Tuning a nanobody against a helicase associated domain-containing protein

An asparagine, able both to donate and to accept hydrogen bonds, sits on a helix among hydrophobic and charged neighbours. This is the site on our target, a helicase associated domain-containing protein from Micrococcaceae. All structures and binding outcomes here are computed, not measured.

Target sequence: MTSWNISRHPEWDQLLLAGITVREIAELCHRGPATIHYHLRRREHYEPGFRAKHEAAVAARNKNRPSSIWRRQATELAAFHAEHKRLPRSTGDRAERSLHHWLAAQRKEFQSGQLPAAKIMLLQDVPDWHIDPRQRELDERWSDRFEALVQYVAENGQFPRYRTYTSAKEHSLGIWLHNQRQRRTEGKLAAWRRDALDHELAGWRSYS

Starting nanobody: EVQLVESGGGLVQAGGSLRLSCVASGIIFRLYSMAWYRQPPGNERDWVATIMPDGTQYADSVKGRFTVSRDNAKNTLYLQMNSLEPEDTATYYCWDYDDNIWGQGTLVTVSS

Predicted starting complex, target first:
Amino acid sequence: MTSWNISRHPEWDQLLLAGITVREIAELCHRGPATIHYHLRRREHYEPGFRAKHEAAVAARNKNRPSSIWRRQATELAAFHAEHKRLPRSTGDRAERSLHHWLAAQRKEFQSGQLPAAKIMLLQDVPDWHIDPRQRELDERWSDRFEALVQYVAENGQFPRYRTYTSAKEHSLGIWLHNQRQRRTEGKLAAWRRDALDHELAGWRSYS
Amino acid sequence: EVQLVESGGGLVQAGGSLRLSCVASGIIFRLYSMAWYRQPPGNERDWVATIMPDGTQYADSVKGRFTVSRDNAKNTLYLQMNSLEPEDTATYYCWDYDDNIWGQGTLVTVSS
């Protein structure tokens, strides 16, 4: 059981609140409709009124028709993905950079619950469009450092030190750990990162 | 979106000075620890200096000659290099400890 939220599928919650139907979510996420229905029933139990919000969003859906300009961008994104089998990057040519920034704006609206269902459905042919690939890359890089720290502690029986270190590896990991402690103190350490550290590395929060 | 771009490298005579810059695009938090490394021709990358929220650290070979600093308003990390020696010839990289991100490097050549 994770301690970081009570919803096991916050991404489904975002889709439901955007006015995407249970049937559509099941198709988008490659799940059975009964699974989505069960999730919605549990969400309503813990947050009364959630179903009403979903139904209101479904009812409002057709009022947010995408413009022809927006639809052209969605078509260009789909063509890019069909050709390259990946999402556009910020480091490509001008056309690719334009698609990258456009898609980033769609993801921002999606995460804030402001992307209409009609736009979401037009993006469905592009796998993982709603996942920020840059944030995924950053999270993977963080996880690599975390794993190196876990291995270091397992091998050495102590946390790496950054002031009295005896190796370049200890120095680097010690600085990294120090930075995580500082971000936690300032409330800037993402909850999943804090939870990973708490789970694998008892005592990491303290310099003791 | 987070990228590190070094600049300020070039050819300089021994005893001279250079100031390197590392500009971060994307989000930079003032409490991030960052480092300078250098790779001499045909050798491994060597640690040069680290700036942390609570201080700086330097390799023994550069203490007293190099100063790391940052300008949070410009999202820029600096390395002031004084009293340069031919042995300081290397490609200099900045590095982000949090996300394990390296810059592409800037070449410094110190002639005798």
């Amino acid at each position: 059981m994770t301690s970081w939220n009570i919803s096991r599928h916050p991404e489904w919650d975002q889709l439901l609140l955007a006015g995407i139907t249970v049937r559509e979510i099941a198709e988008l996420c490659h799940r059975g409709p009964a699974t989505i229905h069960y999730h919605l029933r549990r969400r309503e139990h813990y947050e009364p009124g959630f179903r009403a919000k979903h139904e209101a969003a479904v009812a409002a859906r057709n009022k947010n028709r995408p413009s022809s300009i927006w639809r052209r961008q969605a078509t260009e994104l789909a063509a890019f993905h069909a050709e390259h089998k990946r999402l556009p990057r910020s480091t490509g040519d001008r056309a690719e950079r334009s698609l990258h920034h456009w898609l980033a704006a769609q993801r921002k609206e999606f995460q804030s619950g402001q992307l209409p269902a009609a736009k979401i459905m037009l993006l469905q042919d592009v796998p993982d469009w709603h996942i920020d690939p840059r944030q995924r890359e950053l999270d993977e890089r963080w996880s690599d450092r975390f794993e190196a720290l876990v291995q270091y502690v397992a091998e050495n029986g102590q946390f790496p030190r950054y002031r009295t270190y005896t190796s370049a590896k200890e120095h680097s990991l010690g600085i990294w750990l120090h930075n995580q402690r500082q971000r936690r103190t300032e409330g800037k350490l993402a909850a999943w990162r804090r939870d990973a550290l708490d789970h694998e590395l008892a005592g990491w929060r303290s310099y003791s | 979106e987070v990228q590190l771009v070094e600049s300020g490298g070039g050819l300089v005579q021994a005893g001279g000075s250079l100031r390197l810059s590392c500009v971060a695009s994307g989000i930079i938090f003032r409490l991030y620890s960052m480092a300078w490394y250098r790779q001499p021709p045909g050798n491994e990358r060597d640690w040069v200096a680290t700036i942390m929220p609570d201080g700086t650290q330097y390799a023994d070979s550069v203490k007293g000659r190099f100063t790391v600093s940052r300008d949070n308003a410009k999202n820029t990390l600096y390395l002031q290099m004084n009293s340069l020696e031919p042995e300081d010839t290397a490609t200099y990289y900045c590095w982000d400890y949090d996300d394990n991100i390296w810059g592409q490097g800037t070449l410094v050549t110190v002639s005798s």

Numbering is sequential along each chain, with no antibody scheme. Every residue named above 112 is the target's, and the rest are the binder's. Each step is compared with the parent sequence, the best design so far.

Q: Step 1 makes Y to K at position 32, Y to R at 97 and D to E at 98. In the CDR1 loop, Y32 rests on R183; in CDR3, Y97 touches I175, while D98 hydrogen-bonds to N179 and Q180 and salt-bridges to R183. Is the predicted binder better or worse?

A: Worse, so the parent sequence stays. No reliable pose emerges to separate the three effects.

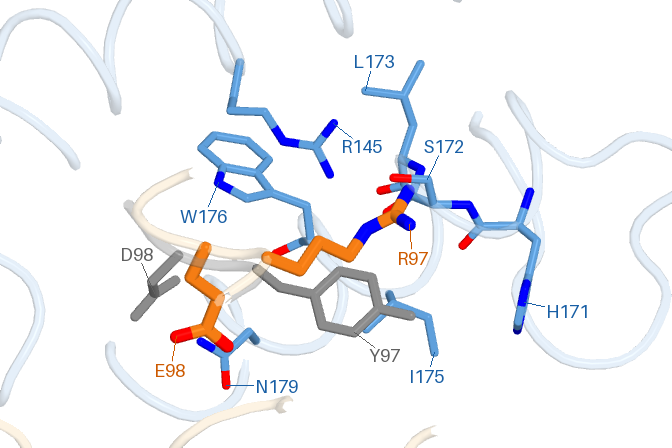
Y to R at 97 and D to E at 98, overlaid on the parent pose near target I175 and N179, with old side chains gray, new ones orange and target residues blue. Here and below, any dashes link polar atoms that lie close in one sampled model; a bond that most other predictions lack is treated as absent in the text.

Q: Step 2 makes only D to Y at position 98, replacing the acid paired with R183. Is predicted binding impaired?

A: Yes, impaired. The pose is uncertain, but neutral tyrosine cannot form the salt bridge, a likely cost.

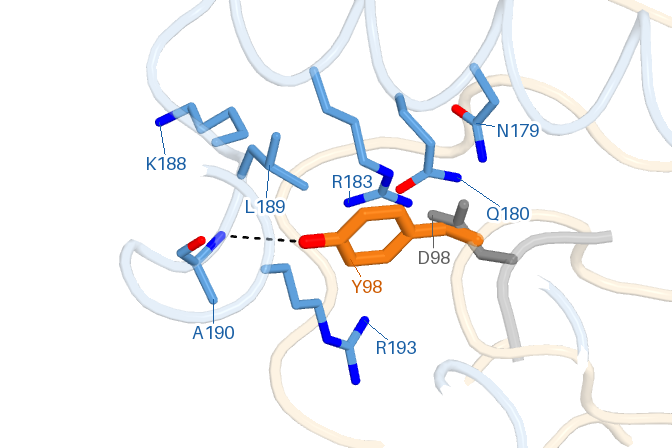
D to Y at 98, with target N179, Q180 and R183.

Q: Step 3 makes Y to W at position 32, S to R at 33 and D to A at 99. Y32 touches R183, the S33 backbone bonds to N179, and D99 meets L138. Does the modelled binder become less sticky?

A: Yes, less sticky, with no dependable pose. The larger CDR1 side chains may crowd the helix.

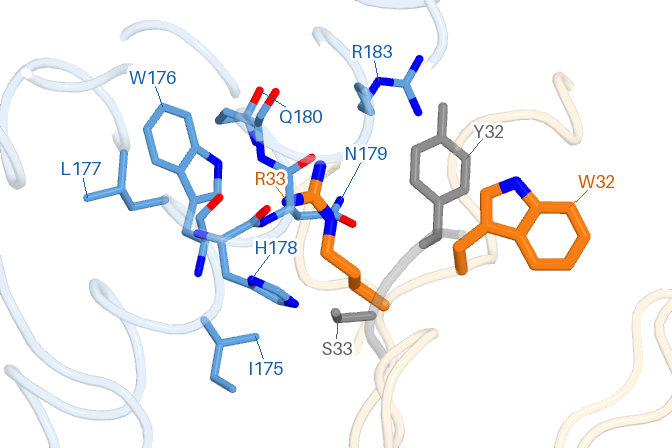
Y to W at 32 and S to R at 33, overlaid on the parent pose near target N179 and R183.

Q: Step 4 makes F to A at position 29 and M to Y at 52. F29 has no stable target contact; M52, in CDR2, nestles against Y162, I175 and H178. Should we expect a better or worse binder?

A: A worse one, of uncertain placement. Tyrosine may fit less readily than flexible methionine, or F29 may support its own loop.

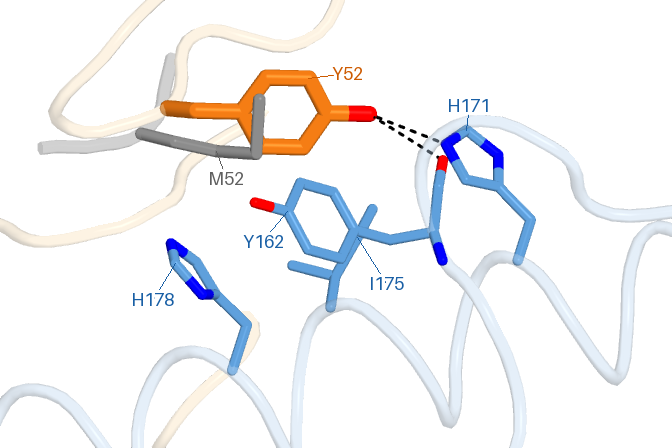
M to Y at 52, with target Y162, I175 and H178.

Q: Step 5 makes Y to P at position 32, beside R183, and N to K at 100. N100 touches R145 and has a backbone hydrogen bond with R141. Does computed binding suffer?

A: It does, and the pose is unresolved. Proline may distort the loop, or the arginines may repel lysine.

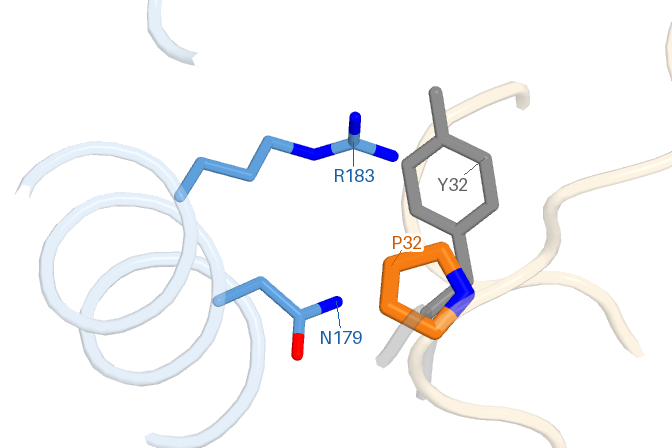
Y to P at 32, with target N179 and R183.

Q: Step 6 makes D to N at position 54 and Y to M at 97. D54 hydrogen-bonds to H178, and Y97 lies against I175. Does predicted stickiness fall?

A: Yes, it falls. Without a trustworthy pose, the lost charge and the lost ring both remain suspects.

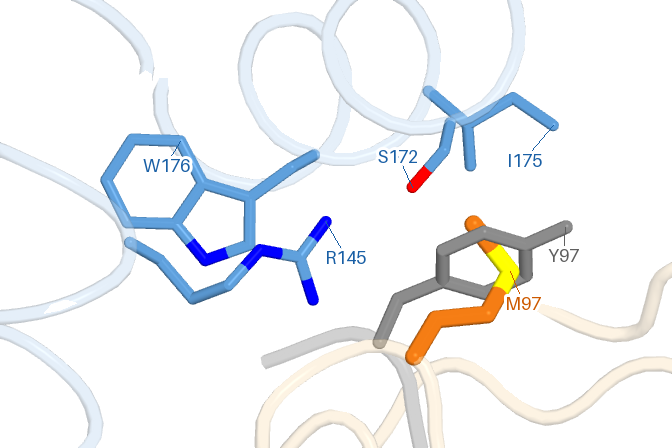
Y to M at 97, with target I175 and W176.

Q: Step 7 makes P to S at position 53 and D to V at 99. P53 has no consistent partner, and D99 touches L138. Is the modelled binder better or worse?

A: Better, and both substitutions enter the parent sequence. S53 hydrogen-bonds to Q182, while V99 offers L138 a hydrophobic neighbour in place of a charge. Either could explain the gain.

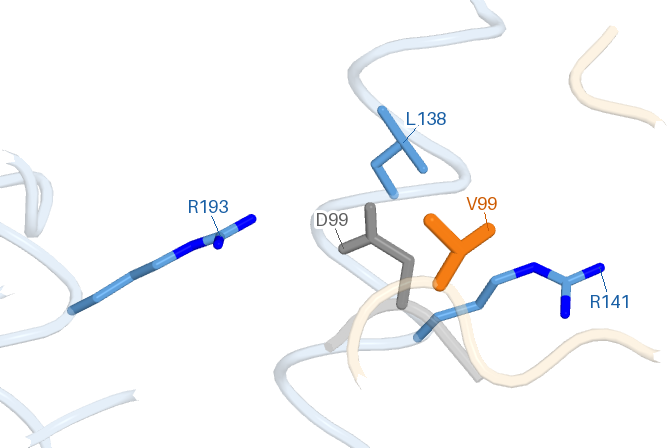
D to V at 99, with target L138 and R141.

Q: Step 8 makes Y to W at position 97, V to E at 99 and N to F at 100. Y97 touches S172 and I175, V99 meets L138, and N100 contacts R141 and R145. Is predicted binding impaired?

A: Yes, and no clear pose results. Bulkier rings may not fit, or a charge may suit L138 poorly.

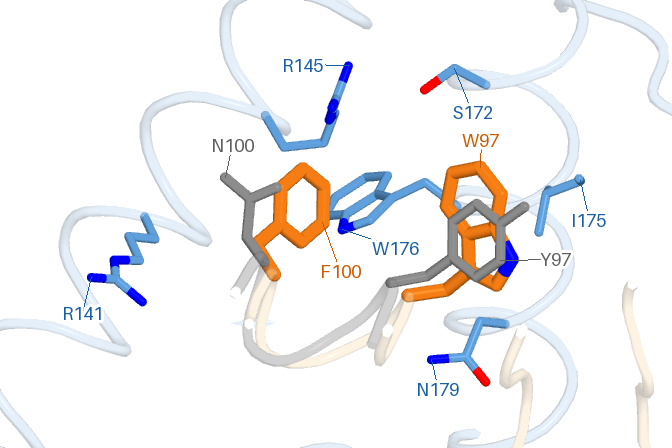
Y to W at 97 and N to F at 100, with target R141, R145 and I175.

Q: Step 9 makes Y to F at position 32. Y32 now lies against R183 and E186, hydrogen-bonding to the latter. Does the modelled binder become less sticky?

A: No, about equally sticky, and the parent sequence keeps tyrosine. F32 covers Q182, R183 and E186, suggesting that the hydroxyl is dispensable.

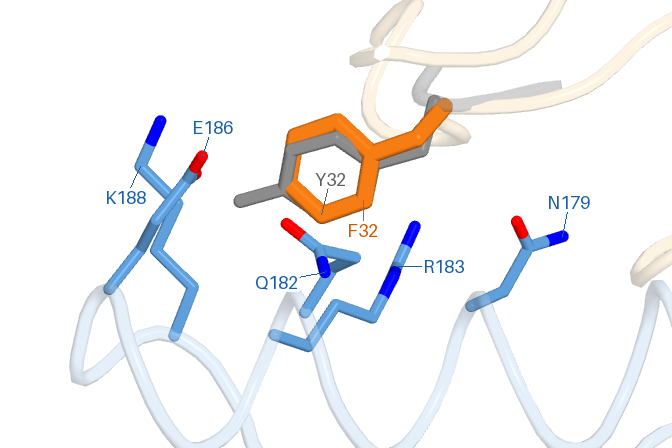
Y to F at 32, with target Q182, R183 and E186.

Q: Step 10 makes G to L at position 26, where CDR1 grazes R134. Is the predicted binder better or worse?

A: Neither; it stays comparable, and glycine remains. Leucine finds no lasting partner, which may explain why, although D98 loses its packing against R183.

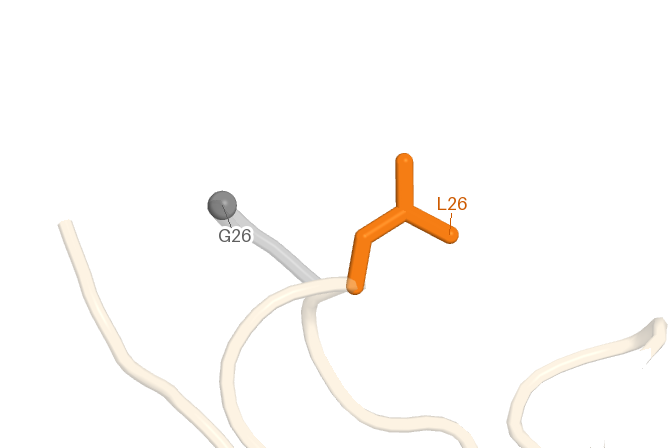
G to L at 26, with the old binder overlaid on the new pose and no target residue near enough to draw.

Q: Step 11 makes Y to L at position 32 and S to L at 33. Y32 contacts R183 and E186, and S33 hydrogen-bonds to N179. Is computed binding weakened?

A: Yes, weakened, with the placement in doubt. Leucine supplies neither a flat ring nor a small polar group, and either might be missed.

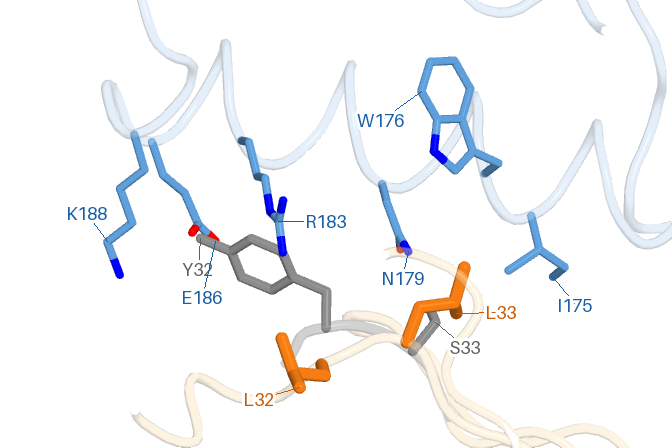
Y to L at 32 and S to L at 33, overlaid on the parent pose near target N179, R183 and E186.

Q: Step 12 makes S to P at position 33, D to G at 54 and Y to F at 97. S33 bonds to N179, D54 bonds to H178, and Y97 touches S172 and I175. Does predicted stickiness drop?

A: Yes, sharply. No convincing pose emerges, but each substitution removes a hydrogen-bonding group, and the losses may add up.

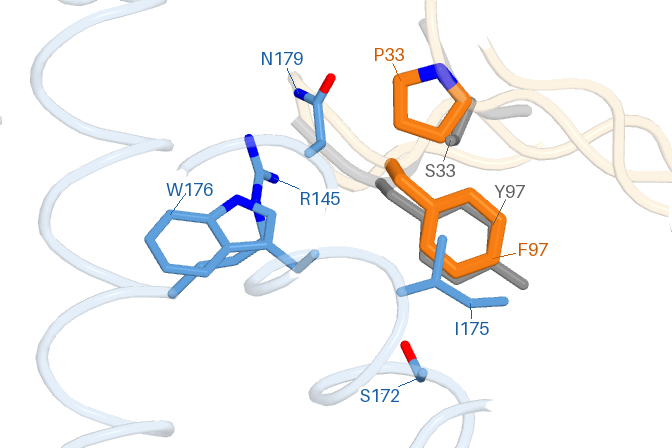
Y to F at 97 and S to P at 33, with target S172, I175 and N179.

Q: Step 13 makes S to T at position 33, a hydrogen-bond partner of N179. Should we expect a better or worse binder?

A: A far better one, which becomes the parent sequence. T33 keeps the bond and also presses against N179. Elsewhere, T50 meets I175, Y97 reaches W176, and N100 hydrogen-bonds to W176. The added methyl group probably improves the fit enough to seat neighbouring loops more closely.

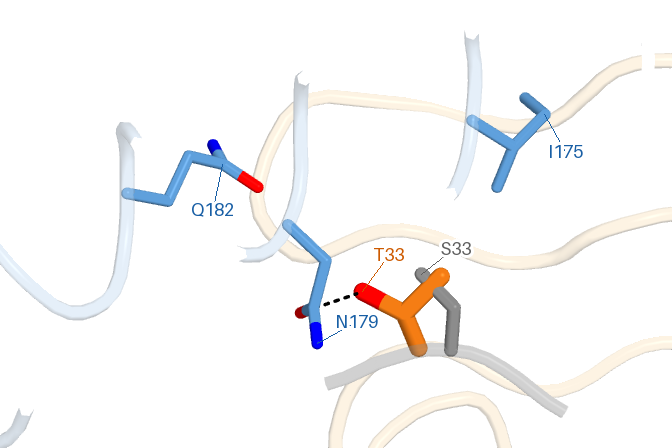
S to T at 33, with target I175, N179 and Q182.

Q: Step 14 makes Y to S at position 32 and Y to H at 97. Y32 contacts Q182, R183 and E186; Y97 covers I175, W176 and N179. Is predicted binding impaired?

A: Yes, severely. The new contacts cannot be established, but shrinking both large rings plausibly removes much of their packing surface.

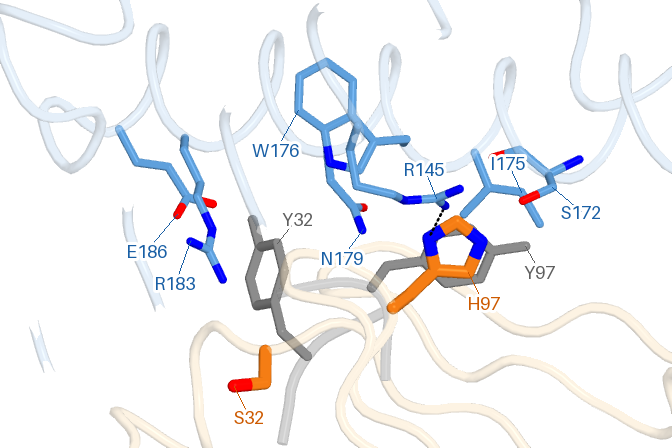
Y to H at 97 and Y to S at 32, with target I175, W176, R183 and E186.

Q: Step 15 makes R to D at position 30, Y to F at 32 and N to G at 100. R30 brushes R183 and E186, Y32 spans Q182, R183 and E186, and N100 touches R145 and bonds to W176. Does the modelled binder become less sticky?

A: No, it becomes stickier, and all three carry forward. D30 salt-bridges to R183, F32 extends to K188, and G100 only skims R141 and R145. I28 gains contact with L138, D54 with Q182 and V99 with R141, which I101 leaves. Reversing the charge beside R183 may well help, though no variant isolates it.

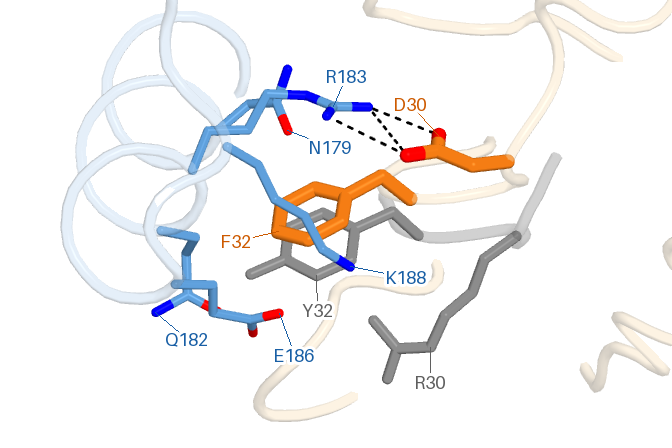
Y to F at 32 and R to D at 30, with target R183, E186 and K188.

Q: Step 16 makes F to Y at position 32, S to P at 53 and V to L at 99. F32 covers Q182, R183, E186 and K188, S53 bonds to Q182 and E186, and V99 contacts L138 and R141. Is the predicted binder better or worse?

A: Worse, so none is kept. P53 merely touches Q182, and L99 keeps a backbone bond with R141 but leaves L138, as does I28. These losses may outweigh new bonds from Y32 to E186, D30 to K188 and D54 to Q182.

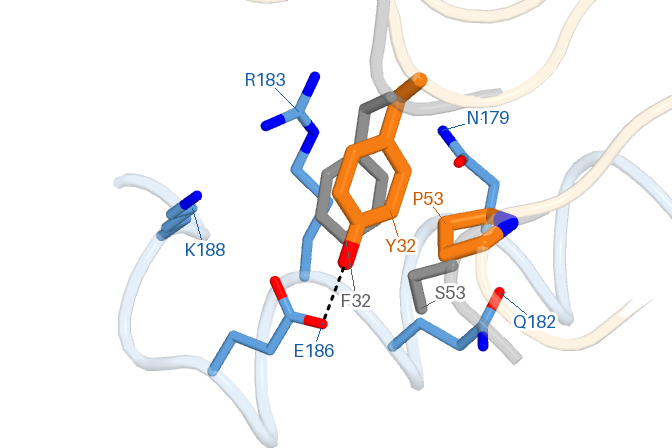
F to Y at 32 and S to P at 53, with target Q182, E186 and K188.

The best design comes from step 15 and carries D30, F32, T33, S53, V99 and G100. It is predicted to bind far better than the start, with moderate confidence in its interface.

Final sequence: EVQLVESGGGLVQAGGSLRLSCVASGIIFDLFTMAWYRQPPGNERDWVATIMSDGTQYADSVKGRFTVSRDNAKNTLYLQMNSLEPEDTATYYCWDYDVGIWGQGTLVTVSS

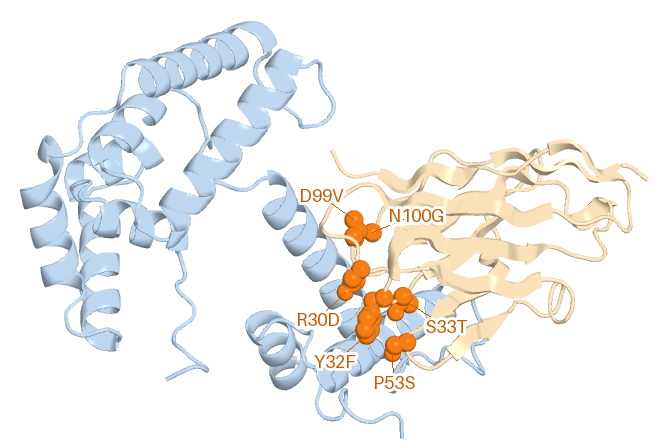
The final complex, with the target pale blue, the binder pale orange and side chains changed from the start as orange spheres.

What does this target want? The predictions favor a small hydrogen-bonding side chain at binder position 33, threonine over serine, against target N179, and aspartate at 98 beside R183. Single substitutions support both choices. Tyrosine and phenylalanine serve comparably at 32.

Evidence from combined substitutions is less direct. It favors an acid at 30 near R183, serine at 53 for Q182 and E186, and valine at 99 against L138. It also favors keeping Y97 on I175 and W176, M52 on Y162 and H178, and D54 bonded to H178. The predictions argue against tyrosine at 98 and, more tentatively, against bulky residues at 33, nonaromatic residues at 32, and proline at 33 or 53.